Recognizing a Ferredoxin Domain with an Antibody Fv

A surface that mixes amides, hydrophobic side chains and charges poses a chemical problem: a binder must cover the nonpolar parts while replacing the water it strips from the polar ones. The site considered here is such a surface, formed largely by a helix and an adjoining loop of a (2Fe-2S) ferredoxin domain-containing protein from Bacillales. All structures and binding effects are computed, not measured, and may be mistaken.

Target: MDLEGRSDHFLMCHGKSCTRKGAEAVTNVIRETLAERDPAKTVHTTKTWCNGQCKHGPIVILYPKGTWYRSLTPILAKQLVLATLQQQPFFNHRFYRYTKGRFQKENDPKEG

Starting Fv: VH: EVQLVESGGGLVKPGGSLKLSCAASGFDIDDYHMSWVRQTPEKRLEWVAMIRAGSDKKYYPDSVKGRFTISRDNAKNTLYLQMSSLRSEDTAMYYCARVGDLFGFDYWGQGTLVTVSA VL: DIQMTQSPASQSASLGESVTITCLASQTDLDFVAWYQQKPGKSPQLLIYALSTLEDGVPSRFSGSGSGTKFSFKISSLQAEDFVSYYCQQFLNGLSTFGGGTKLEIK

The predicted pose of the binder on its target:
Amino acid sequence: MDLEGRSDHFLMCHGKSCTRKGAEAVTNVIRETLAERDPAKTVHTTKTWCNGQCKHGPIVILYPKGTWYRSLTPILAKQLVLATLQQQPFFNHRFYRYTKGRFQKENDPKEG
Amino acid sequence: EVQLVESGGGLVKPGGSLKLSCAASGFDIDDYHMSWVRQTPEKRLEWVAMIRAGSDKKYYPDSVKGRFTISRDNAKNTLYLQMSSLRSEDTAMYYCARVGDLFGFDYWGQGTLVTVSA
Amino acid sequence: DIQMTQSPASQSASLGESVTITCLASQTDLDFVAWYQQKPGKSPQLLIYALSTLEDGVPSRFSGSGSGTKFSFKISSLQAEDFVSYYCQQFLNGLSTFGGGTKLEIK
């Protein structure tokens, strides 16, 4: 696989706790949506082991931006893919971002 | 609390220039795509500019391309719209809007009126 | 530019009824269609984005749907405050277009 054609990379946690909380369903939606909407294959995906945040699982990390998403559902996962393909920040369930040379925690959970 | 406050509207002659400002509070303007939308006297909504979060990438419809420039000053947390070569059809209420998830414009200012008249 | 043809331009209805407003796009496969409410003298307010996702705090009587070129917005059990104007919007590849608007009037 040649990374030069990729703009984004989803790292999808499949640690024990994330798997119990539904990581497989989240991964399936991400990959199915990319298969349908990303024919140029600009987005790569990788299942990973535990990342230390699995109590907030399912966790997905958007690399190289360094954005972490918590408590994803299949619906939120599809929305995350669609936003990523349009180069739009996705804010729903974002709990860490990387900016100004460091990770910053979001100030609060999304409360509508 | 998220707030957007536009200013700088007024009366201007055709061919003239005007710079609108939008002061943002309650969020960092660099974190969101930001947009200008205008509402004509006929109540039509027209998107006129967008600037991408975290970059200077900018987008315009053909109707204003080359005449309008969107920009921001992150230190002042302020969005701008520089308008030049103004025409009577540019008369409208100009709104500043924040672009939320999946291109939903989730917060709007109260608008600033621009009137282009001889 | 993608055209969004919104209909009807105006609609009369009674309290408690349901209404449907439609936007027809000049192109298919739009994922980012939003619906806005605008009260007289106020700026637009987001109700629905991404075809059918309800913005936080918006009552469940509002709903959106669509596929292909046809996008629908429905208000069930109309309340007095719902008799205002509504607009659809699409986004694709950094560019956006609004529909012409619908004014909803109490019968």

Binder residues are marked HC or LC, for heavy or light chain, and numbered sequentially along each chain. Each variant is compared with the parent, the best design up to that point.

The interaction made by the HC Y32W variant is predicted to lose much of the parent's strength. HC Tyr32, in CDR-H1, rests against target Phe91, whereas the tryptophan variant has no reliable placement. The larger ring could in principle pack there too, so the contacts leave this result unexplained.

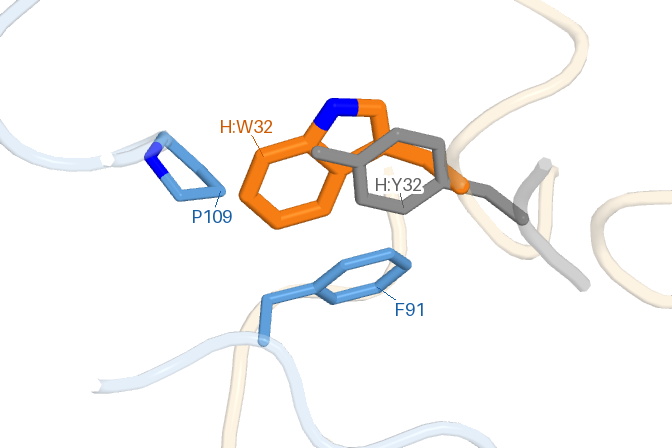
HC Y32W near target Phe91 and Pro109, with the old side chain gray, the new one orange and target residues blue. Each close-up shows one of several predicted models, with close polar atoms joined by dashes; the discussion ignores those that don't recur across predictions.

LC F32Y produces far looser predicted binding than the parent. LC Phe32, in CDR-L1, lies against target Leu82 and Gln86, and with tyrosine the docking becomes uncertain. The added hydroxyl may be costly to bury against this helix.

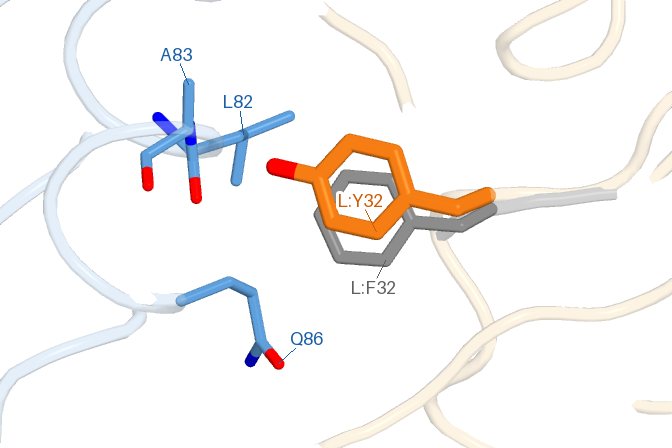
LC F32Y, overlaid on the parent's pose, with target Leu82, Ala83 and Gln86.

After HC Y32L, the binder is expected to hold the target much more loosely. No dependable complex emerges. A branched aliphatic side chain may be a poor substitute for the flat ring that meets target Phe91.

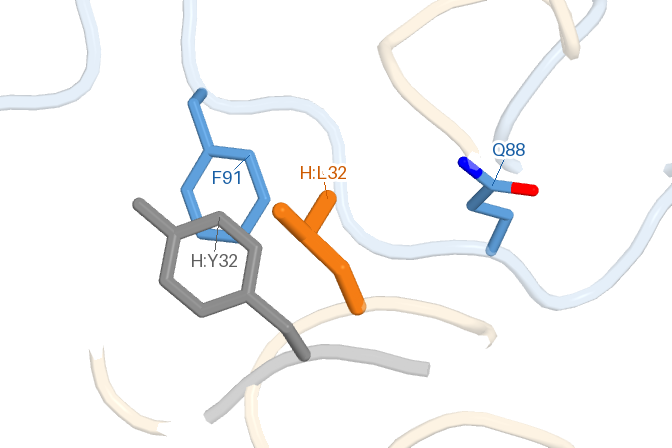
HC Y32L with target Gln88 and Phe91.

With HC G100N and LC D31Y applied, predicted binding is greatly reduced and the pose is unresolved. In the parent, the backbone of HC Gly100 in CDR-H3 hydrogen-bonds to target Gln88, and LC Asp31 in CDR-L1 forms a salt bridge with target Arg37. Crowding at the glycine or loss of the charge could be responsible.

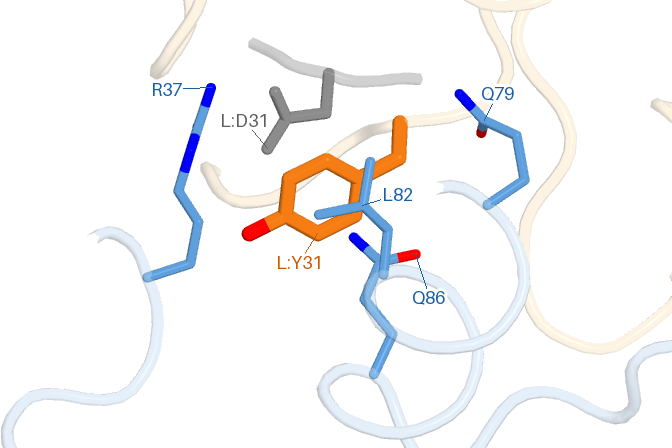
LC D31Y with target Arg37, Gln79, Leu82 and Gln86.

In a word, the prediction for LC G94H is better. LC Gly94, in CDR-L3, has no persistent contact, while histidine just reaches target Gln86. So light a touch hardly explains the gain, although replacing glycine may also steady the loop. This variant becomes the parent.

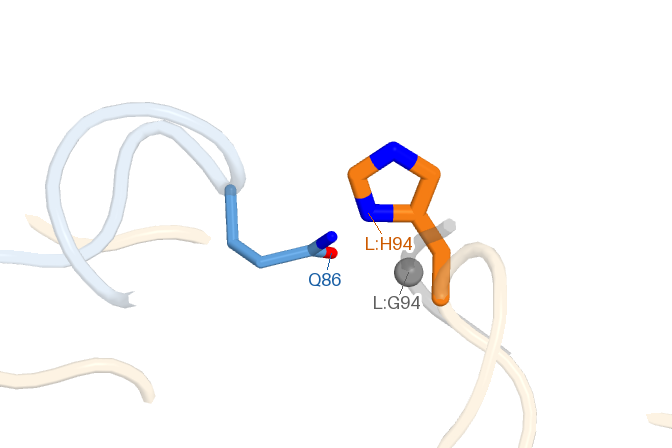
LC G94H with target Gln86.

The modelled interaction of the HC V99L variant is much weaker than the parent's. HC Val99 only grazes target Gln88 and Phe91, yet leucine leaves the complex poorly defined. Its longer side chain may disturb the shape of CDR-H3.

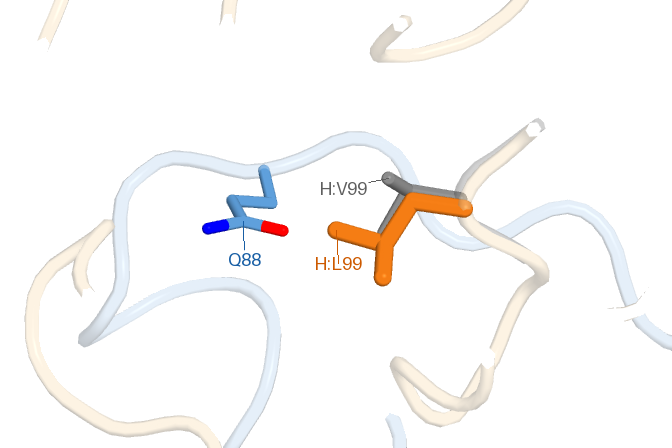
HC V99L with target Gln88.

HC D101G produces far looser computed binding, with no settled pose. HC Asp101, in CDR-H3, packs against target Phe90 and Phe91 and hydrogen-bonds to the backbone of Phe91 and Asn92. A carboxylate is a good acceptor for exposed backbone NH groups, and glycine has no side chain to take over that role.

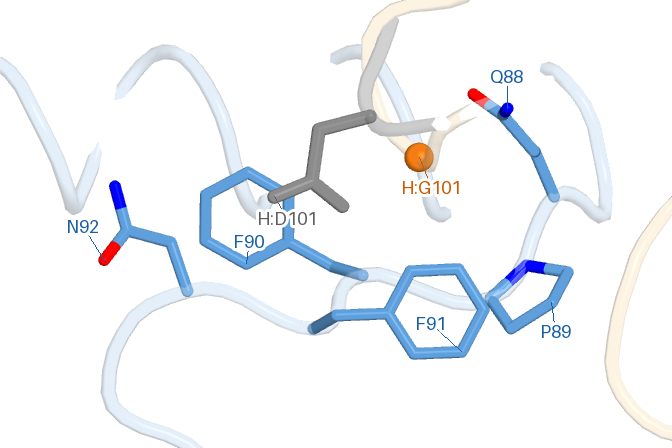
HC D101G, overlaid on the parent's pose, with target residues Gln88 through Asn92.

After LC Y49L, the binder is predicted to grip much more loosely than the parent. The framework residue LC Tyr49 merely brushes target Asn92, and the leucine variant cannot be placed with confidence. That faint contact does not account for the loss; the ring may help support nearby binder loops.

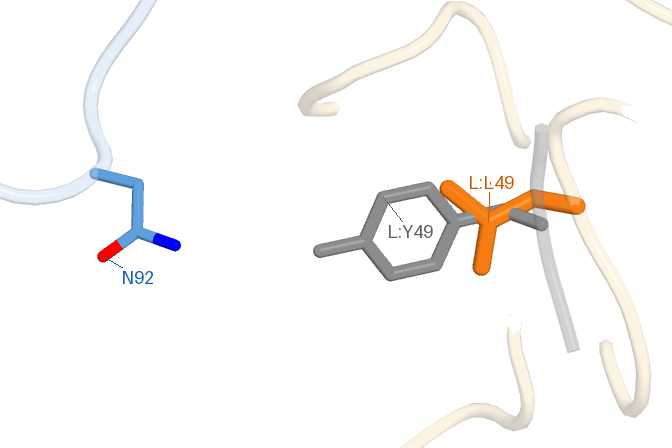
LC Y49L with target Asn92.

With HC A53L applied, binding is expected to fall sharply. The methyl group of HC Ala53, in CDR-H2, sits against target Pro89. Leucine gives no trustworthy pose, perhaps because the proline ring leaves room only for a small neighbor.

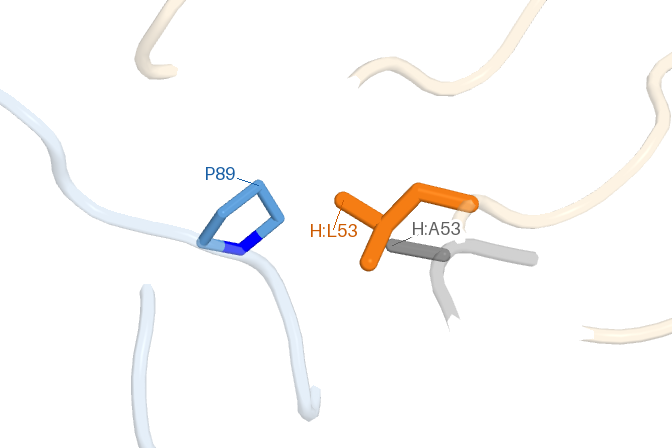
HC A53L with target Pro89.

The forecast for HC R52L with HC L102A is much worse, and the docking is uncertain. HC Arg52, in CDR-H2, packs against and hydrogen-bonds to target Gln87. HC Leu102, in CDR-H3, covers target Gln79 and Ala83 and bonds through its backbone to Gln88. The pair removes both a donor and nonpolar bulk, and their effects cannot be separated.

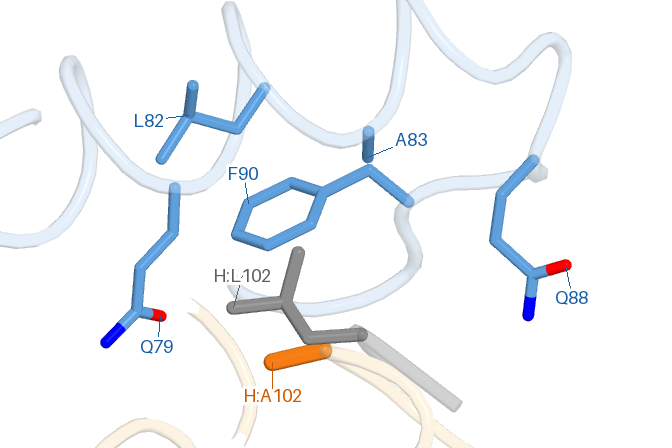
HC L102A with target Gln79, Leu82, Ala83, Gln88 and Phe90.

The HC D101L variant loses much of the parent's predicted strength and has no convincing pose. Leucine might seem suited to target Phe90 and Phe91, but it cannot accept the backbone hydrogen bonds that aspartate does. Together with the glycine result, this suggests that the position needs polar chemistry as well as volume.

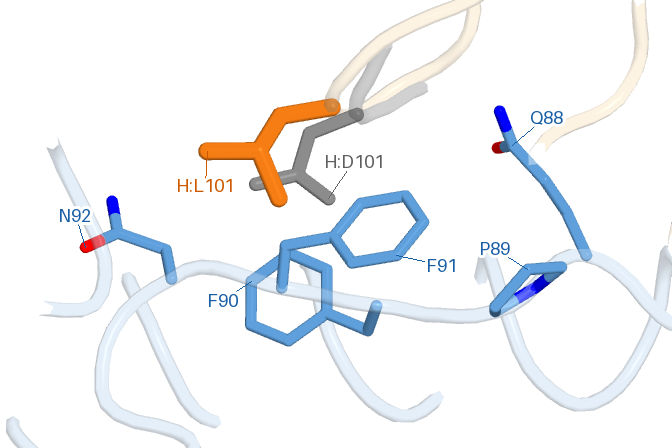
HC D101L, overlaid on the parent's pose, with target residues Gln88 through Asn92.

LC F32Y with LC D56V produces far looser modelled binding, and no clear arrangement is found. The ring packed against target Leu82 and Gln86 again acquires a hydroxyl, while LC Asp56, in CDR-L2, gives up a charge that only skims target Lys110. Since the tyrosine was unfavorable alone, little can be said about the valine.

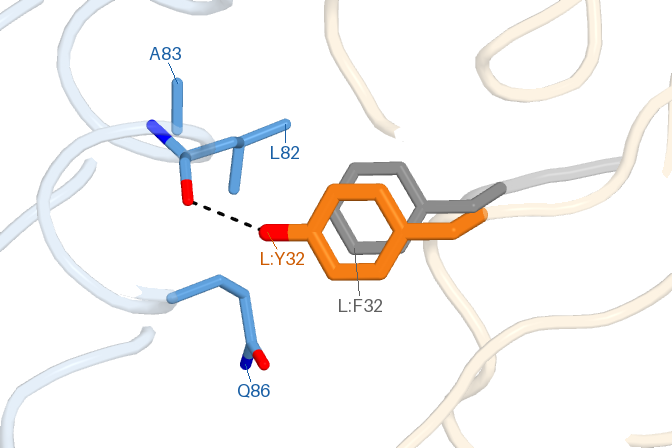
LC F32Y with target Leu82, Ala83 and Gln86.

After LC F91K, the binder is predicted to hold the target more tightly. LC Phe91, in CDR-L3, makes no lasting contact, but the long, flexible lysine donates a hydrogen bond to target Gln86. That bond appears to outweigh two losses elsewhere: the packing of HC Leu102 on target Ala83 and the backbone bond from HC Phe103 to target Gln88. The mutation is carried forward.

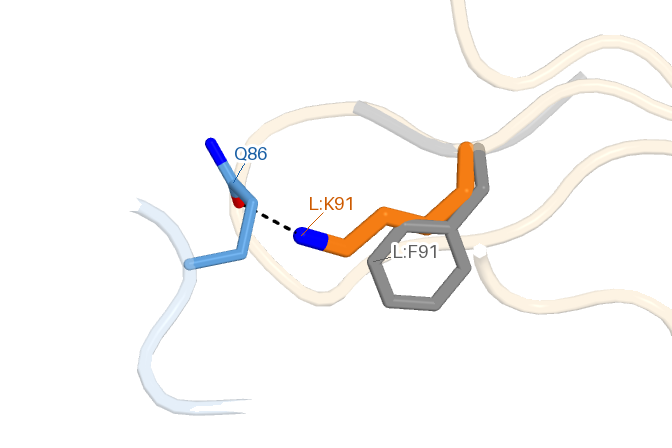
LC F91K with target Gln86.

With HC H33Q applied, predicted binding is reduced. HC His33, in CDR-H1, packs against target Gln88, whereas glutamine makes only glancing contact with Gln88 and Pro89. The backbone bond from HC Leu102 to Gln88 also disappears, suggesting that the rigid ring helps hold this region together.

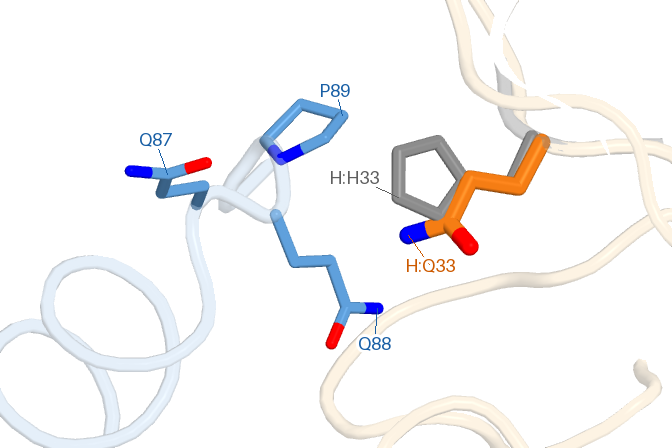
HC H33Q with target Gln87, Gln88 and Pro89.

The computed verdict on HC Y32W with HC R52K is better, and the pair enters the parent. Tryptophan keeps the packing on target Phe91 and extends it to Lys110. Lysine hydrogen-bonds to target Gln87, which arginine now scarcely reaches. Elsewhere, HC Arg98 gains a bond to the backbone of target Lys110, while HC Asp101 gains packing on Lys110 and a further bond to Asn92. Neither mutation can be credited alone. The same tryptophan fared badly in the starting design, so its value seems to depend on the lysine, the LC changes, or both.

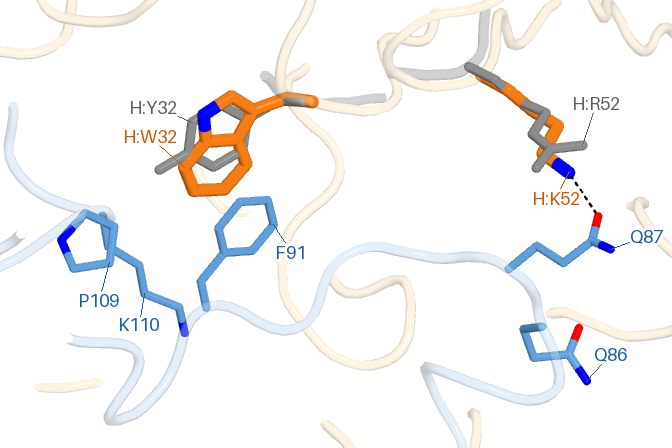
HC Y32W and HC R52K with target Gln86, Gln87, Phe91, Pro109 and Lys110.

The variant carrying HC R98L and HC G100K is predicted to lose a great deal of strength, and its placement is unreliable. Leucine cannot replace the bond from HC Arg98 to the backbone of target Lys110, and lysine adds bulk where HC Gly100 bonds to target Gln88. Either change could upset CDR-H3.

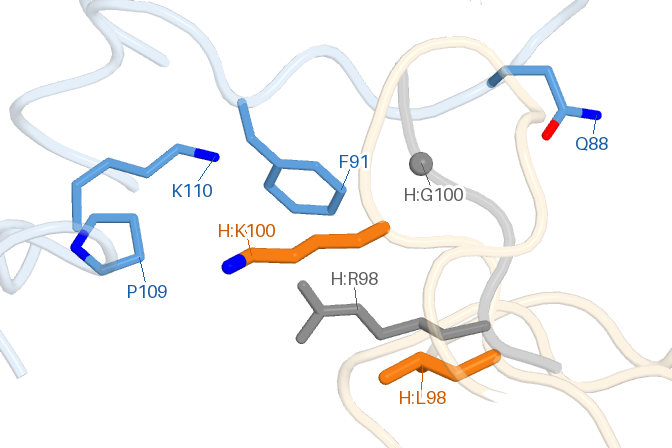
HC G100K and HC R98L with target Gln88, Phe91, Pro109 and Lys110.

The best design overall carries HC Y32W, HC R52K, LC F91K and LC G94H. Its interface is modelled with confidence, and it is predicted to bind far better than the starting Fv.

Final Fv: VH: EVQLVESGGGLVKPGGSLKLSCAASGFDIDDWHMSWVRQTPEKRLEWVAMIKAGSDKKYYPDSVKGRFTISRDNAKNTLYLQMSSLRSEDTAMYYCARVGDLFGFDYWGQGTLVTVSA VL: DIQMTQSPASQSASLGESVTITCLASQTDLDFVAWYQQKPGKSPQLLIYALSTLEDGVPSRFSGSGSGTKFSFKISSLQAEDFVSYYCQQKLNHLSTFGGGTKLEIK

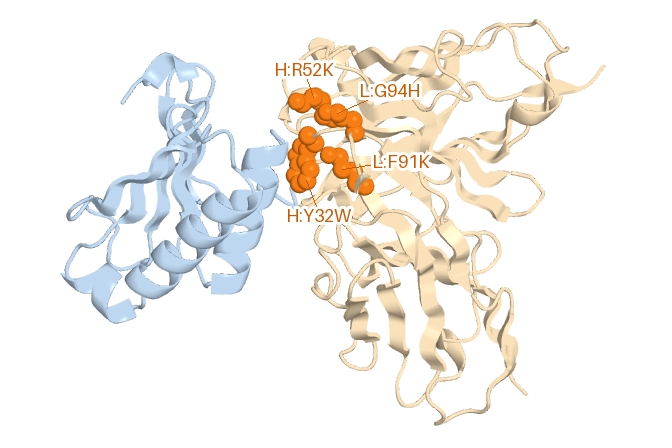
The final complex, with the target pale blue, the binder pale orange and the mutated side chains as orange spheres.

The predictions favor a binder that anchors CDR-H3 on the target loop from Gln88 to Asn92. HC Asp101 supplies a carboxylate for the target backbone and Lys110, HC Gly100 and Leu102 bond to Gln88 through their own backbone, and HC Leu102 and Phe103 provide nonpolar cover. Around this core, the preferred side chains are a ring at HC 33 against Gln88, an aromatic at HC 32 against Phe91, a small group at HC 53 against Pro89, and phenylalanine at LC 32 against the helix.

The polar rim is best met, in these models, by lysine donors at LC 91 and HC 52 for target Gln86 and Gln87, with histidine at LC 94 nearby. HC Arg98 serves the backbone of target Lys110, and LC Tyr49 bonds to Asn92. Aspartates answer the basic residues, LC 29 and 31 at target Arg37 and HC 31 at Arg97.

The predictions disfavor removing the HC 101 carboxylate, enlarging HC 53 or 99 to leucine, adding a hydroxyl at LC 32, and giving up the rings at HC 32, HC 33 or LC 49. Replacing HC Gly100 also looks risky, although it was tested only alongside other mutations.